# Minibinder design against Protein yippee-like

Target, Protein yippee-like: MSSEAYKMLVCKNCRTLLANEINIESKTFHGQSGPAVLITRVHNITVAKPTQRWMVTGCHVIRWVSCAGCKSAVGWTYVAVDDERQKYKLGKFVLETEQLEKIRPPPLVDCAVY

Starting binder: QIKLTKKEKEAQKELAKEAEKLGIHDIPLEEVRGYVRAMAEGKDYEKALEDFKKYLEKVKKEIEEANQ

Structure prediction before any mutation:
Amino acid sequence: MSSEAYKMLVCKNCRTLLANEINIESKTFHGQSGPAVLITRVHNITVAKPTQRWMVTGCHVIRWVSCAGCKSAVGWTYVAVDDERQKYKLGKFVLETEQLEKIRPPPLVDCAVY
Amino acid sequence: QIKLTKKEKEAQKELAKEAEKLGIHDIPLEEVRGYVRAMAEGKDYEKALEDFKKYLEKVKKEIEEANQ
């Protein structure tokens, strides 16, 4: 067996699918309560209105992100930054690892060729 | 809602340098406001900076453990 499939990231509280590990861009982020990941694509979330937030690295505008299934807070997304070095974050999501559970995806269908 | 005095902004920038050295991204400033305030007041500057560096080593370990 050559490799394992990427795991799915689900809401810890209600197990709603939120992301796939393949879309994690960085694992060196830290949220309010612990480690977090920067992710390029998420699912089944709601966002709050934009709000200003200071990070150690400077002033940002973010939108808080919640699970659409249970409304648990799971992270935030970046709307604006105050430094060129931070622009890579725009439009991406931070999800706090403590709010997530990893599960294996269901098996894929093996389609036959004619 | 966070407003920083001039001395607090100077402290924030110093903390940013330390986090950048370790490649740790986007700790919310609320989590470290005690260090910022102590550094801005000046009386405990070096102690507060040293305590922040210890906090960063803890964060680095948490990230490494989460990624194993």
């Amino acid at each position: 067996m050559s490799s394992e499939a990427y795991k799915m990231l689900v809401c810890k509280n209600c197990r709603t699918l939120l992301a796939n590990e393949i879309n994690i861009e960085s694992k060196t982020f830290h949220g309010q309560s612990g480690p977090a990941v920067l992710i390029t694509r998420v699912h089944n979330i709601t966002v709050a209105k934009p709000t200003q937030r200071w990070m150690v690295t400077g002033c940002h505008v973010i939108r808080w992100v919640s699970c659409a299934g249970c409304k648990s807070a799971v992270g935030w997304t970046y709307v604006a930054v105050d430094d060129e070095r931070q622009k890579y974050k725009l439009g991406k999501f931070v999800l706090e690892t403590e709010q997530l559970e990893k599960i294996r995806p269901p098996p894929l269908v093996d389609c036959a060729v004619y | 809602q966070i407003k920083l005095t001039k001395k607090e902004k100077e402290a924030q920038k110093e903390l940013a340098k330390e986090a950048e050295k370790l490649g740790i991204h986007d700790i919310p400033l609320e989590e470290v406001r005690g260090y910022v305030r102590a550094m801005a007041e000046g009386k405990d500057y070096e102690k507060a900076l040293e305590d922040f560096k210890k906090y960063l080593e803890k964060v680095k370990k948490e990230i490494e453990e989460a990624n194993q």

All structures and effects on binding described here are computed predictions, not laboratory measurements.

1. The first candidate changes binder Ile2 to Leu, His25 to Trp, Ile27 to Trp and Pro28 to Asn. These loop residues touch target Trp54, the Thr28–His30 stretch, Val56 and Gly31/Gln32/Arg53, respectively. It ranks far below the starting design, with no reliable binding mode. Two bulky indoles may crowd the loop, but no mutation is tested alone.

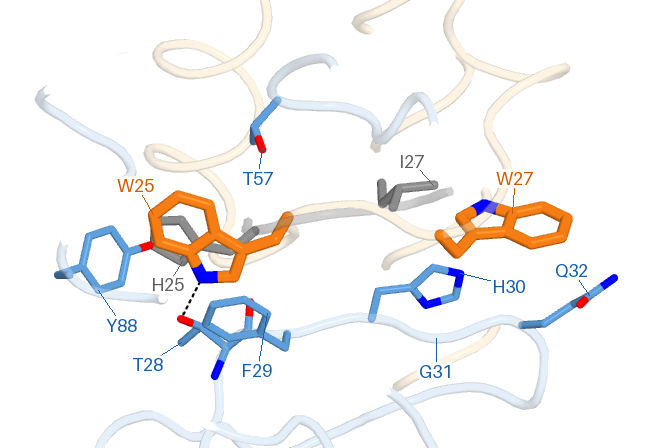
His25 to Trp and Ile27 to Trp near target Thr28–Gln32, with old side chains gray, new ones orange and target residues blue. The close-ups each come from a single predicted structure, whose polar contacts are dashed; a bond that most other predictions lack is treated as absent in the text.

2. Binder Ile24, a loop residue grazing target Thr28, goes to Leu. Glu62 in helix 3, which hydrogen-bonds to target His30 and rests on Pro35, goes to His. The pair is predicted to weaken binding. His62 keeps only the Pro35 contact, though either mutation could be responsible.

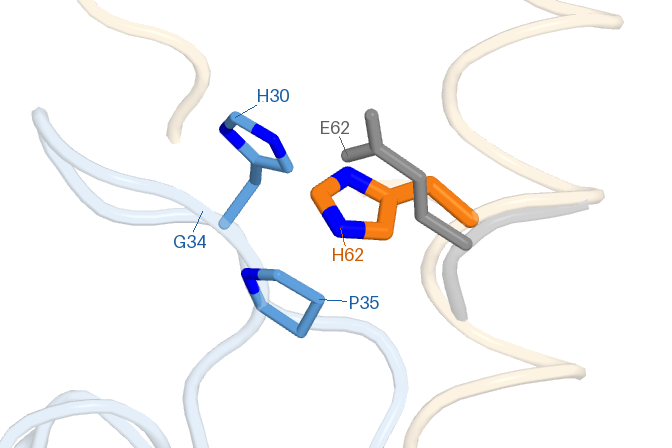
Glu62 to His beside target His30 and Pro35.

3. Next come Leu15 to Tyr in helix 1 and Leu29 to His. Leu15 brushes target Val56, while Leu29 lies along target Trp54–Val56 and pairs backbones with Trp54. The candidate comes out far behind, and its placement is uncertain. Histidine may be too polar for this hydrophobic patch, or Tyr15 may disturb the fold.

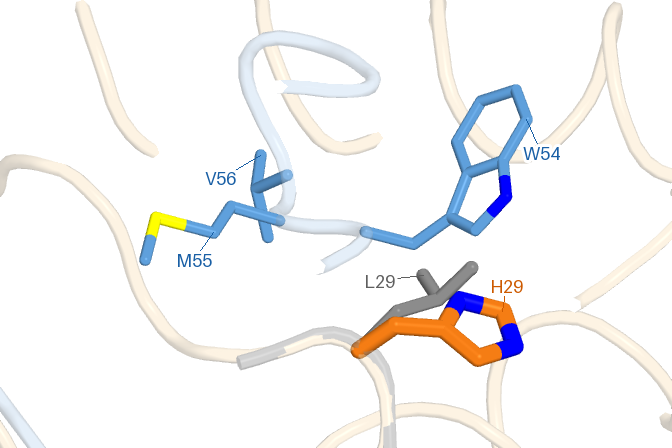
Leu29 to His beside target Trp54, Met55 and Val56.

4. Tyr55 to Ala and Glu62 to Ala trim two helix 3 side chains, the first skimming target His30 and the second hydrogen-bonded to it. The prediction is about level, so the starting design remains the current lead. Both contacts vanish, while binder His25 gains hydrogen bonds to target Ser26 and Thr28. Neither trimmed side chain appears essential here.

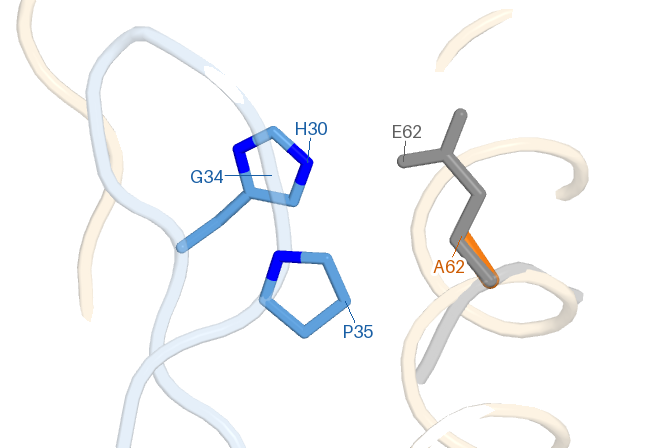
Glu62 to Ala beside target His30 and Pro35.

5. This candidate combines Leu29 to Tyr, Glu30 to Pro, Glu62 to Ile and Ala66 to Ile. Leu29 lies on target Trp54, Glu30 in helix 2 forms a salt bridge with target Arg53, and the other two meet target Pro35. It scores far below the current lead, without a dependable pose. Proline removes a charge and restricts the backbone, one of several possible causes.

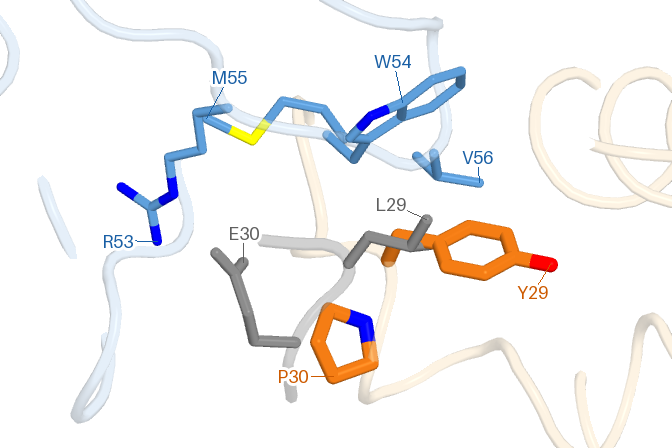
Leu29 to Tyr and Glu30 to Pro along target Arg53–Val56.

6. Ala16 to Ser alters a helix 1 contact with target Val56. With it come Leu29 to Trp, Glu30 to Asp and Glu62 to Ala, at positions facing target Trp54, Arg53 and His30. The result is far inferior by the score, with no trustworthy complex. Since candidate 4 tolerates Ala62, the other mutations are likelier causes.

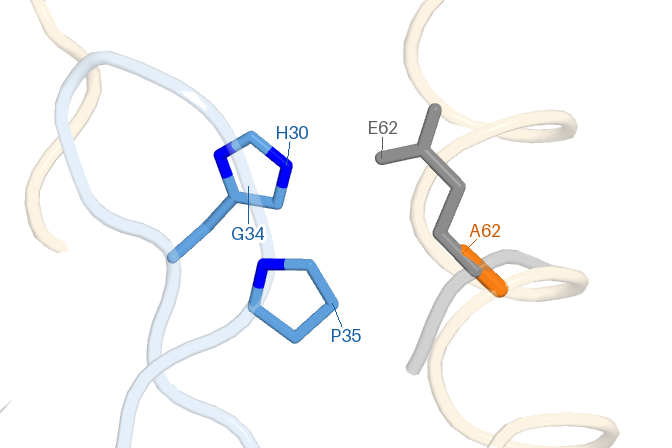
Glu62 to Ala near target His30 and Pro35, overlaid on the earlier pose.

7. The mutations are Gln12 to Leu and Pro28 to Trp. Gln12 in helix 1 hydrogen-bonds to the backbone of target Val56, and Pro28 sits against target Gly31, Gln32 and Arg53. The candidate ranks higher and becomes the current lead. Leu12 packs against target Trp54 and Val56, while Trp28 reaches target Met55, Ile62, Trp64 and Trp76. Filling that hydrophobic pocket probably helps, although Leu12 may contribute.

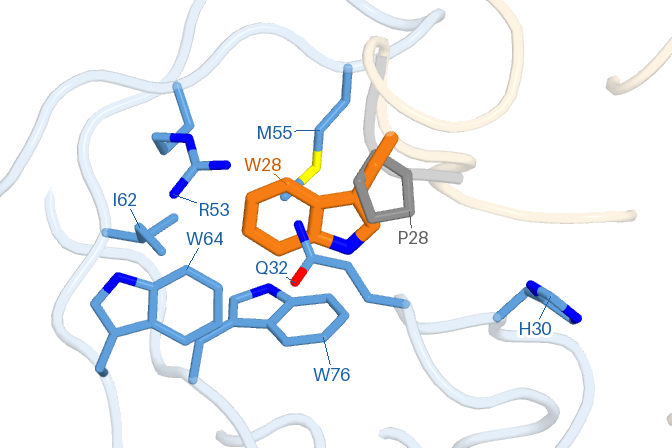
Pro28 to Trp among target Met55, Ile62, Trp64 and Trp76.

8. Asp26 to Glu lengthens a loop side chain that hydrogen-bonds to target Thr57 and Tyr78 and forms a salt bridge with Lys89. The score is essentially unchanged, and Asp26 stays. Glu26 keeps these contacts and adds hydrogen bonds to the backbone of target His30 and Thr57, while binder His25 loses its bond to His30. The changes may cancel.

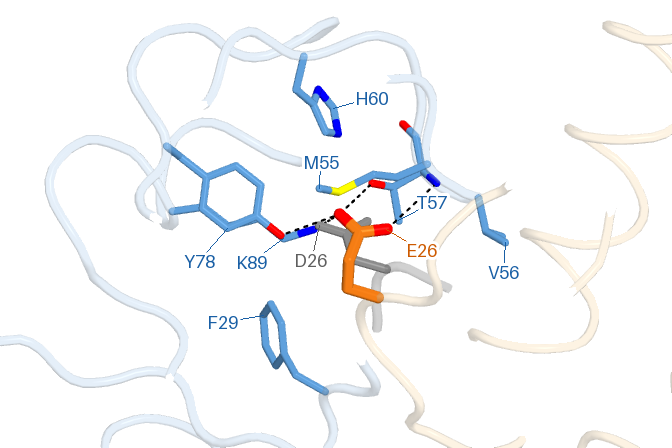
Asp26 to Glu among target Thr57, Tyr78 and Lys89.

9. His25, backbone-paired with target Thr28 and His30, goes to Asp, and the pocket residue Trp28 goes to Met. The pair is predicted to strengthen binding, and both carry forward. Asp25 hydrogen-bonds to target Ser26, Thr28 and Tyr88. Met28 still reaches target Met55, Trp64 and Trp76 and pairs backbones with His30. A compact acid and a flexible pocket filler may seat the loop better, though their effects cannot be separated.

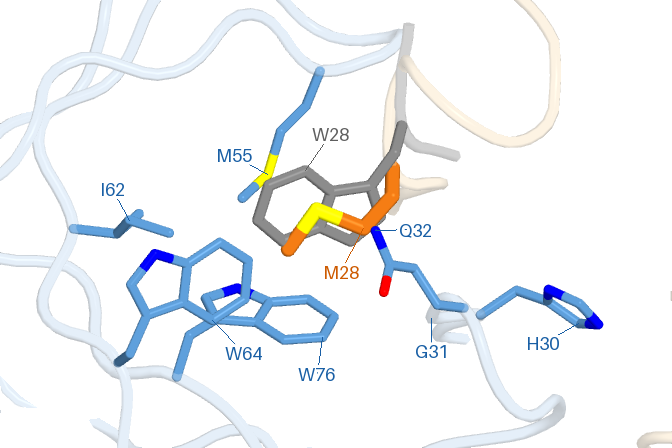
Trp28 to Met among target Met55, Trp64 and Trp76.

10. Helix 1 takes Leu15 to Phe, near target Val56, and Glu20 to Asp, where the starting design has a salt bridge to target Arg85. The candidate ties with the current lead and is set aside. Phe15 only grazes Val56 and Asp20 has no lasting contact, suggesting that both are peripheral.

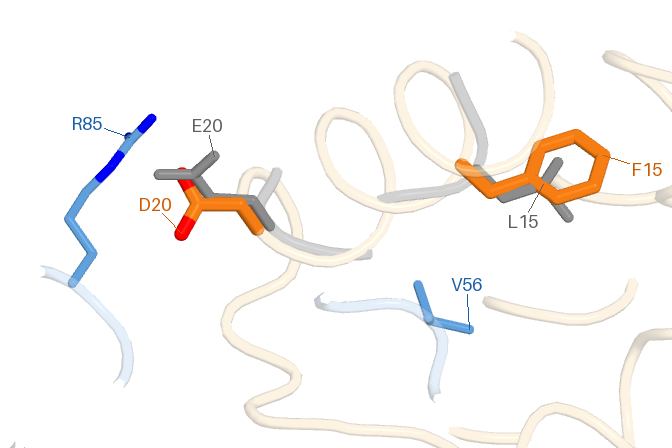
Glu20 to Asp and Leu15 to Phe, with target Arg85 and Val56.

11. Val59 to Tyr and Glu62 to Leu replace two helix 3 residues that touch target His30. The candidate ranks much lower. Tyr59 hydrogen-bonds to the backbone of target Phe29 and His30, but Leu62 makes no stable contact, and binder Ile63 and Ala66 leave target Pro35. The large ring may push the helix away.

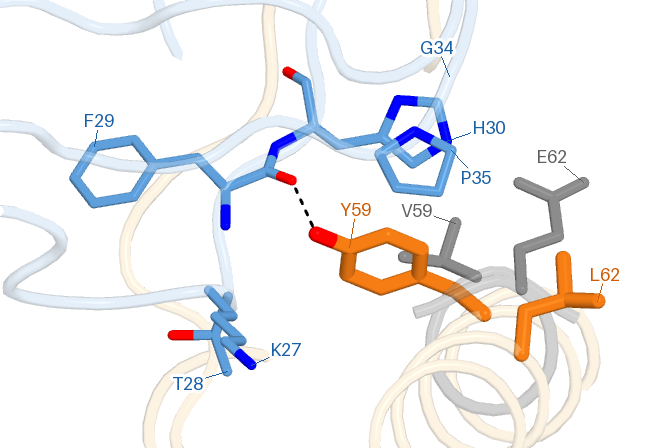
Val59 to Tyr and Glu62 to Leu near target Phe29, His30 and Pro35.

12. Here the mutations are Leu15 to Asn, Asp25 to Glu, Ile27 to Leu and Glu62 to Asp. Leu15 and Ile27 face target Val56, Asp25 bonds to target Ser26 and Thr28, and Glu62 to target His30. The candidate falls far behind in the prediction, with no settled pose. The loop may need precise side-chain shapes, or Asn15 may destabilize helix 1.

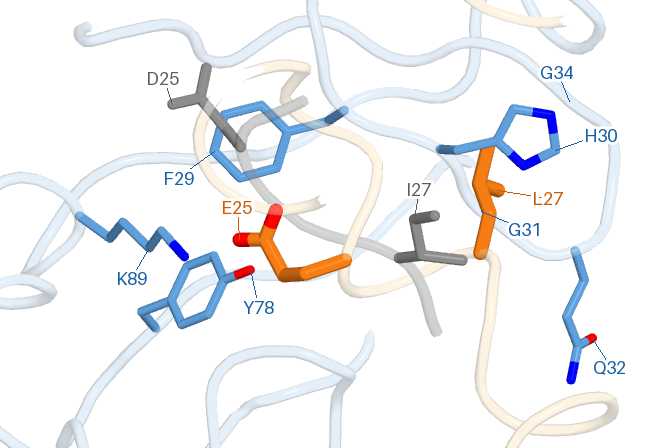
Asp25 to Glu and Ile27 to Leu near target Phe29–Gln32, overlaid on the earlier pose.

13. Leu4 to Val shortens a loop residue lying on target Trp54, and Glu62 to Phe replaces the hydrogen-bond partner of target His30. The pair scores far below the current lead. Val4 still meets Trp54 and Phe62 touches target Pro35, but the His30 bond is gone and binder Leu12 leaves target Val56. These modest losses do not fully explain the drop.

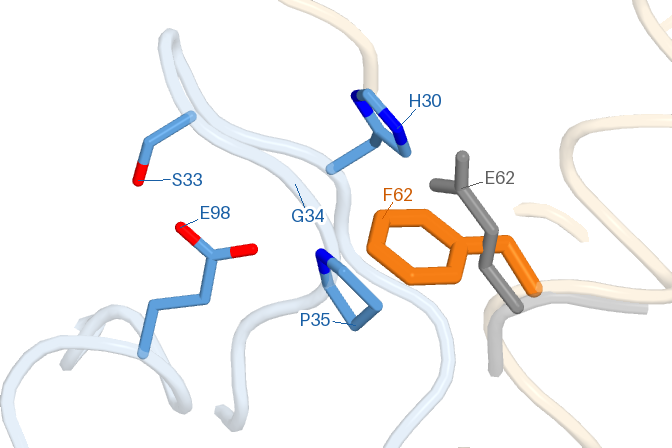
Glu62 to Phe beside target His30 and Pro35.

14. Ile24 to Ala shrinks a loop residue that only brushes target Thr28. This is predicted to weaken binding greatly, leaving no reliable pose. So light a contact cannot account for that; Ile24 may instead brace the loop against the binder's own core.

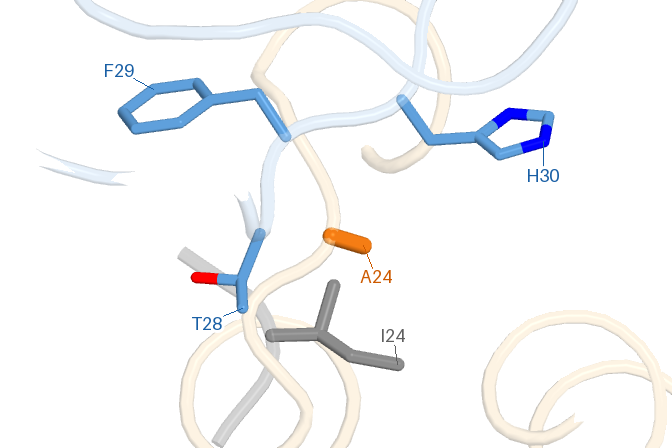
Ile24 to Ala near target Thr28–His30, overlaid on the earlier pose.

15. Ala16, facing target Val56 in the starting design, goes to Met. Ile27, packed against target His30 and Val56, goes to Lys. The candidate ranks far lower and cannot be placed with confidence. Burying a charge against Val56 would be costly, and Met16 may also crowd the site.

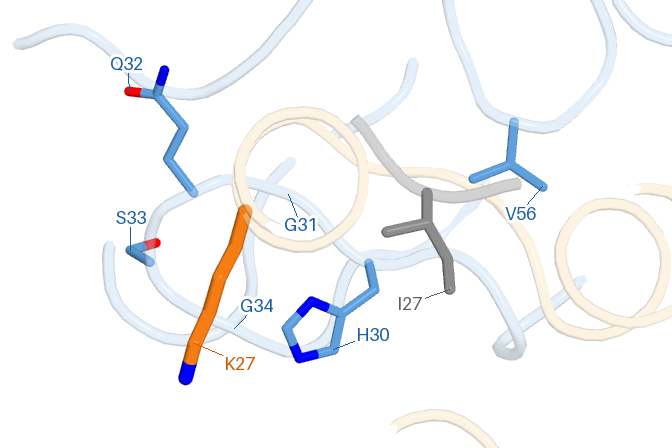
Ile27 to Lys near target His30 and Val56, overlaid on the earlier pose.

16. Asp26 to Glu returns, now alongside binder Asp25 and Met28. Asp26 engages target Thr57, Tyr78 and Lys89, plus the Val56 backbone. The candidate comes out ahead and becomes the current lead. Glu26 keeps all but the Val56 bond, and Met28 gains contact with target Arg53. The contrast with candidate 8 suggests that the best acid length depends on its neighbors.

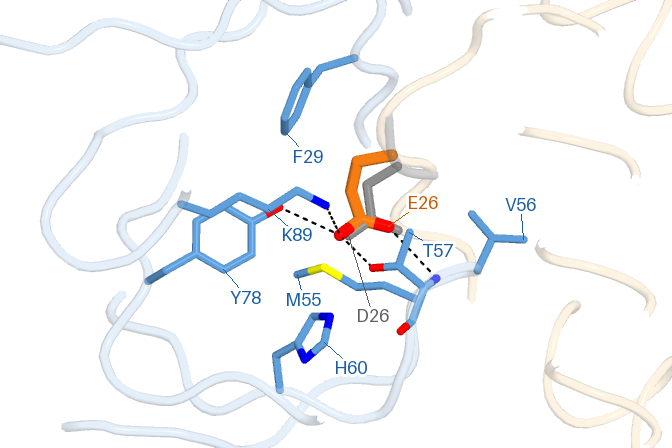
Asp26 to Glu with target Val56, Thr57, Tyr78 and Lys89.

17. Glu31 to Lys reverses a charge in helix 2, at a position with no persistent target contact. It is far inferior by the score. Lys31 also makes no lasting contact, yet the pose shifts and binder Ile2 leaves target Trp54. Direct contacts offer no explanation, though longer-range electrostatics might.

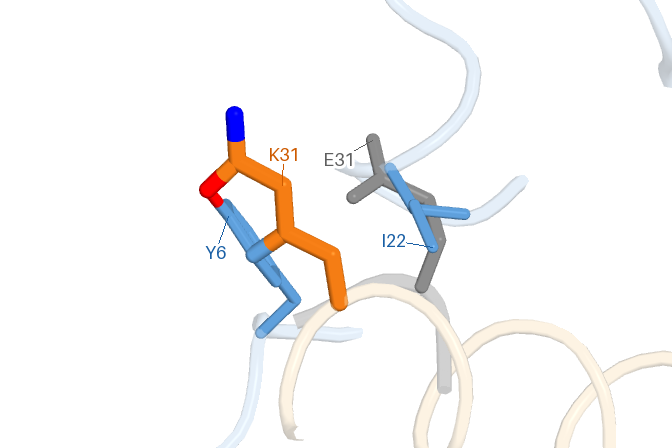
Glu31 to Lys with target Tyr6 and Ile22, the earlier binder overlaid on the new pose.

18. This candidate combines Glu20 to Gln, Leu29 to Tyr, Glu41 to Ala and Lys60 to Arg. Leu29 now only skims target Trp54, and the other three, one per helix, have no stable target contact. It scores above the current lead and replaces it. Tyr29 restores backbone pairing with Trp54 and packs against target Val56, while binder Glu30 trades target Arg53 for Trp54. Tyr29 plausibly helps, but it is not isolated and also appears in the much poorer candidate 5.

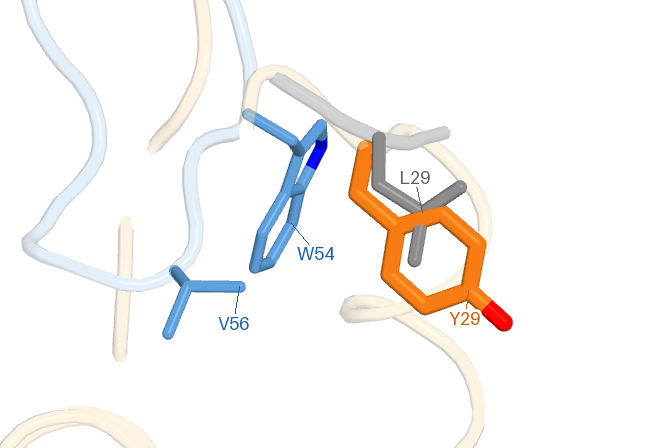
Leu29 to Tyr beside target Trp54 and Val56.

19. Leu12 to Gln restores the starting residue at a position now touching target Gly58. The ranking is about the same, so Leu12 stays. Gln12 hydrogen-bonds to the backbone of target Met55 and Val56, while binder Tyr29 loses its Trp54 pairing, apparently an even trade.

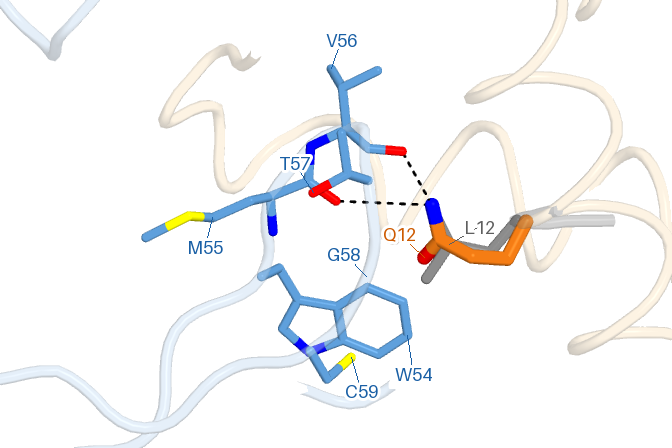
Leu12 to Gln along target Trp54–Cys59.

The best design overall is candidate 18, which ranks far above the start and has a confidently predicted interface.

Final binder: QIKLTKKEKEALKELAKEAQKLGIDEIMYEEVRGYVRAMAAGKDYEKALEDFKKYLEKVRKEIEEANQ

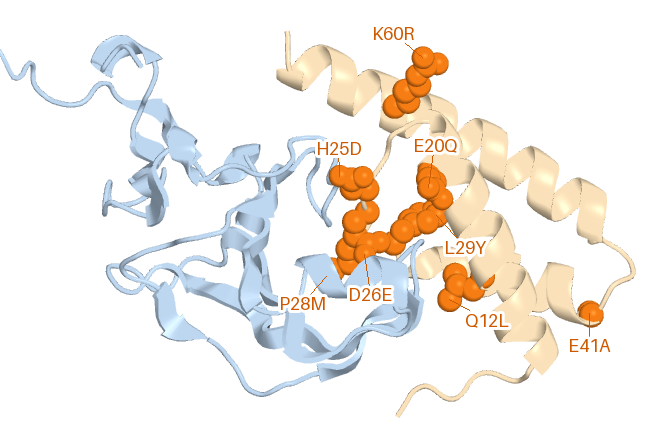
The final complex, with the target pale blue, the binder pale orange and side chains that differ from the start as orange spheres.

The predictions favor a binder whose loop at positions 25–29 makes backbone hydrogen bonds to target Thr28, His30, Trp54 and Val56. Within it, they favor Asp25 for target Ser26 and Thr28, and Glu26 for target Thr57, Tyr78 and Lys89. Binder Ile27 and Tyr29 cover target Val56, while position 28 suits a large hydrophobic side chain, such as Met, reaching target Met55, Trp64 and Trp76. Around the loop, binder Ile2, Leu4 and helix 2 enclose target Trp54, and binder Val59, Glu62, Ile63 and Ala66 cover target His30 and Pro35. Position 12 accepts Leu or Gln.

The clearest mutations to avoid are Ile24 to Ala and Glu31 to Lys, each predicted to be very damaging alone despite little direct target contact. Replacing binder Ile27, or putting His or a large hydrophobic residue at position 62, is also disfavored, though that evidence comes only from combined mutations.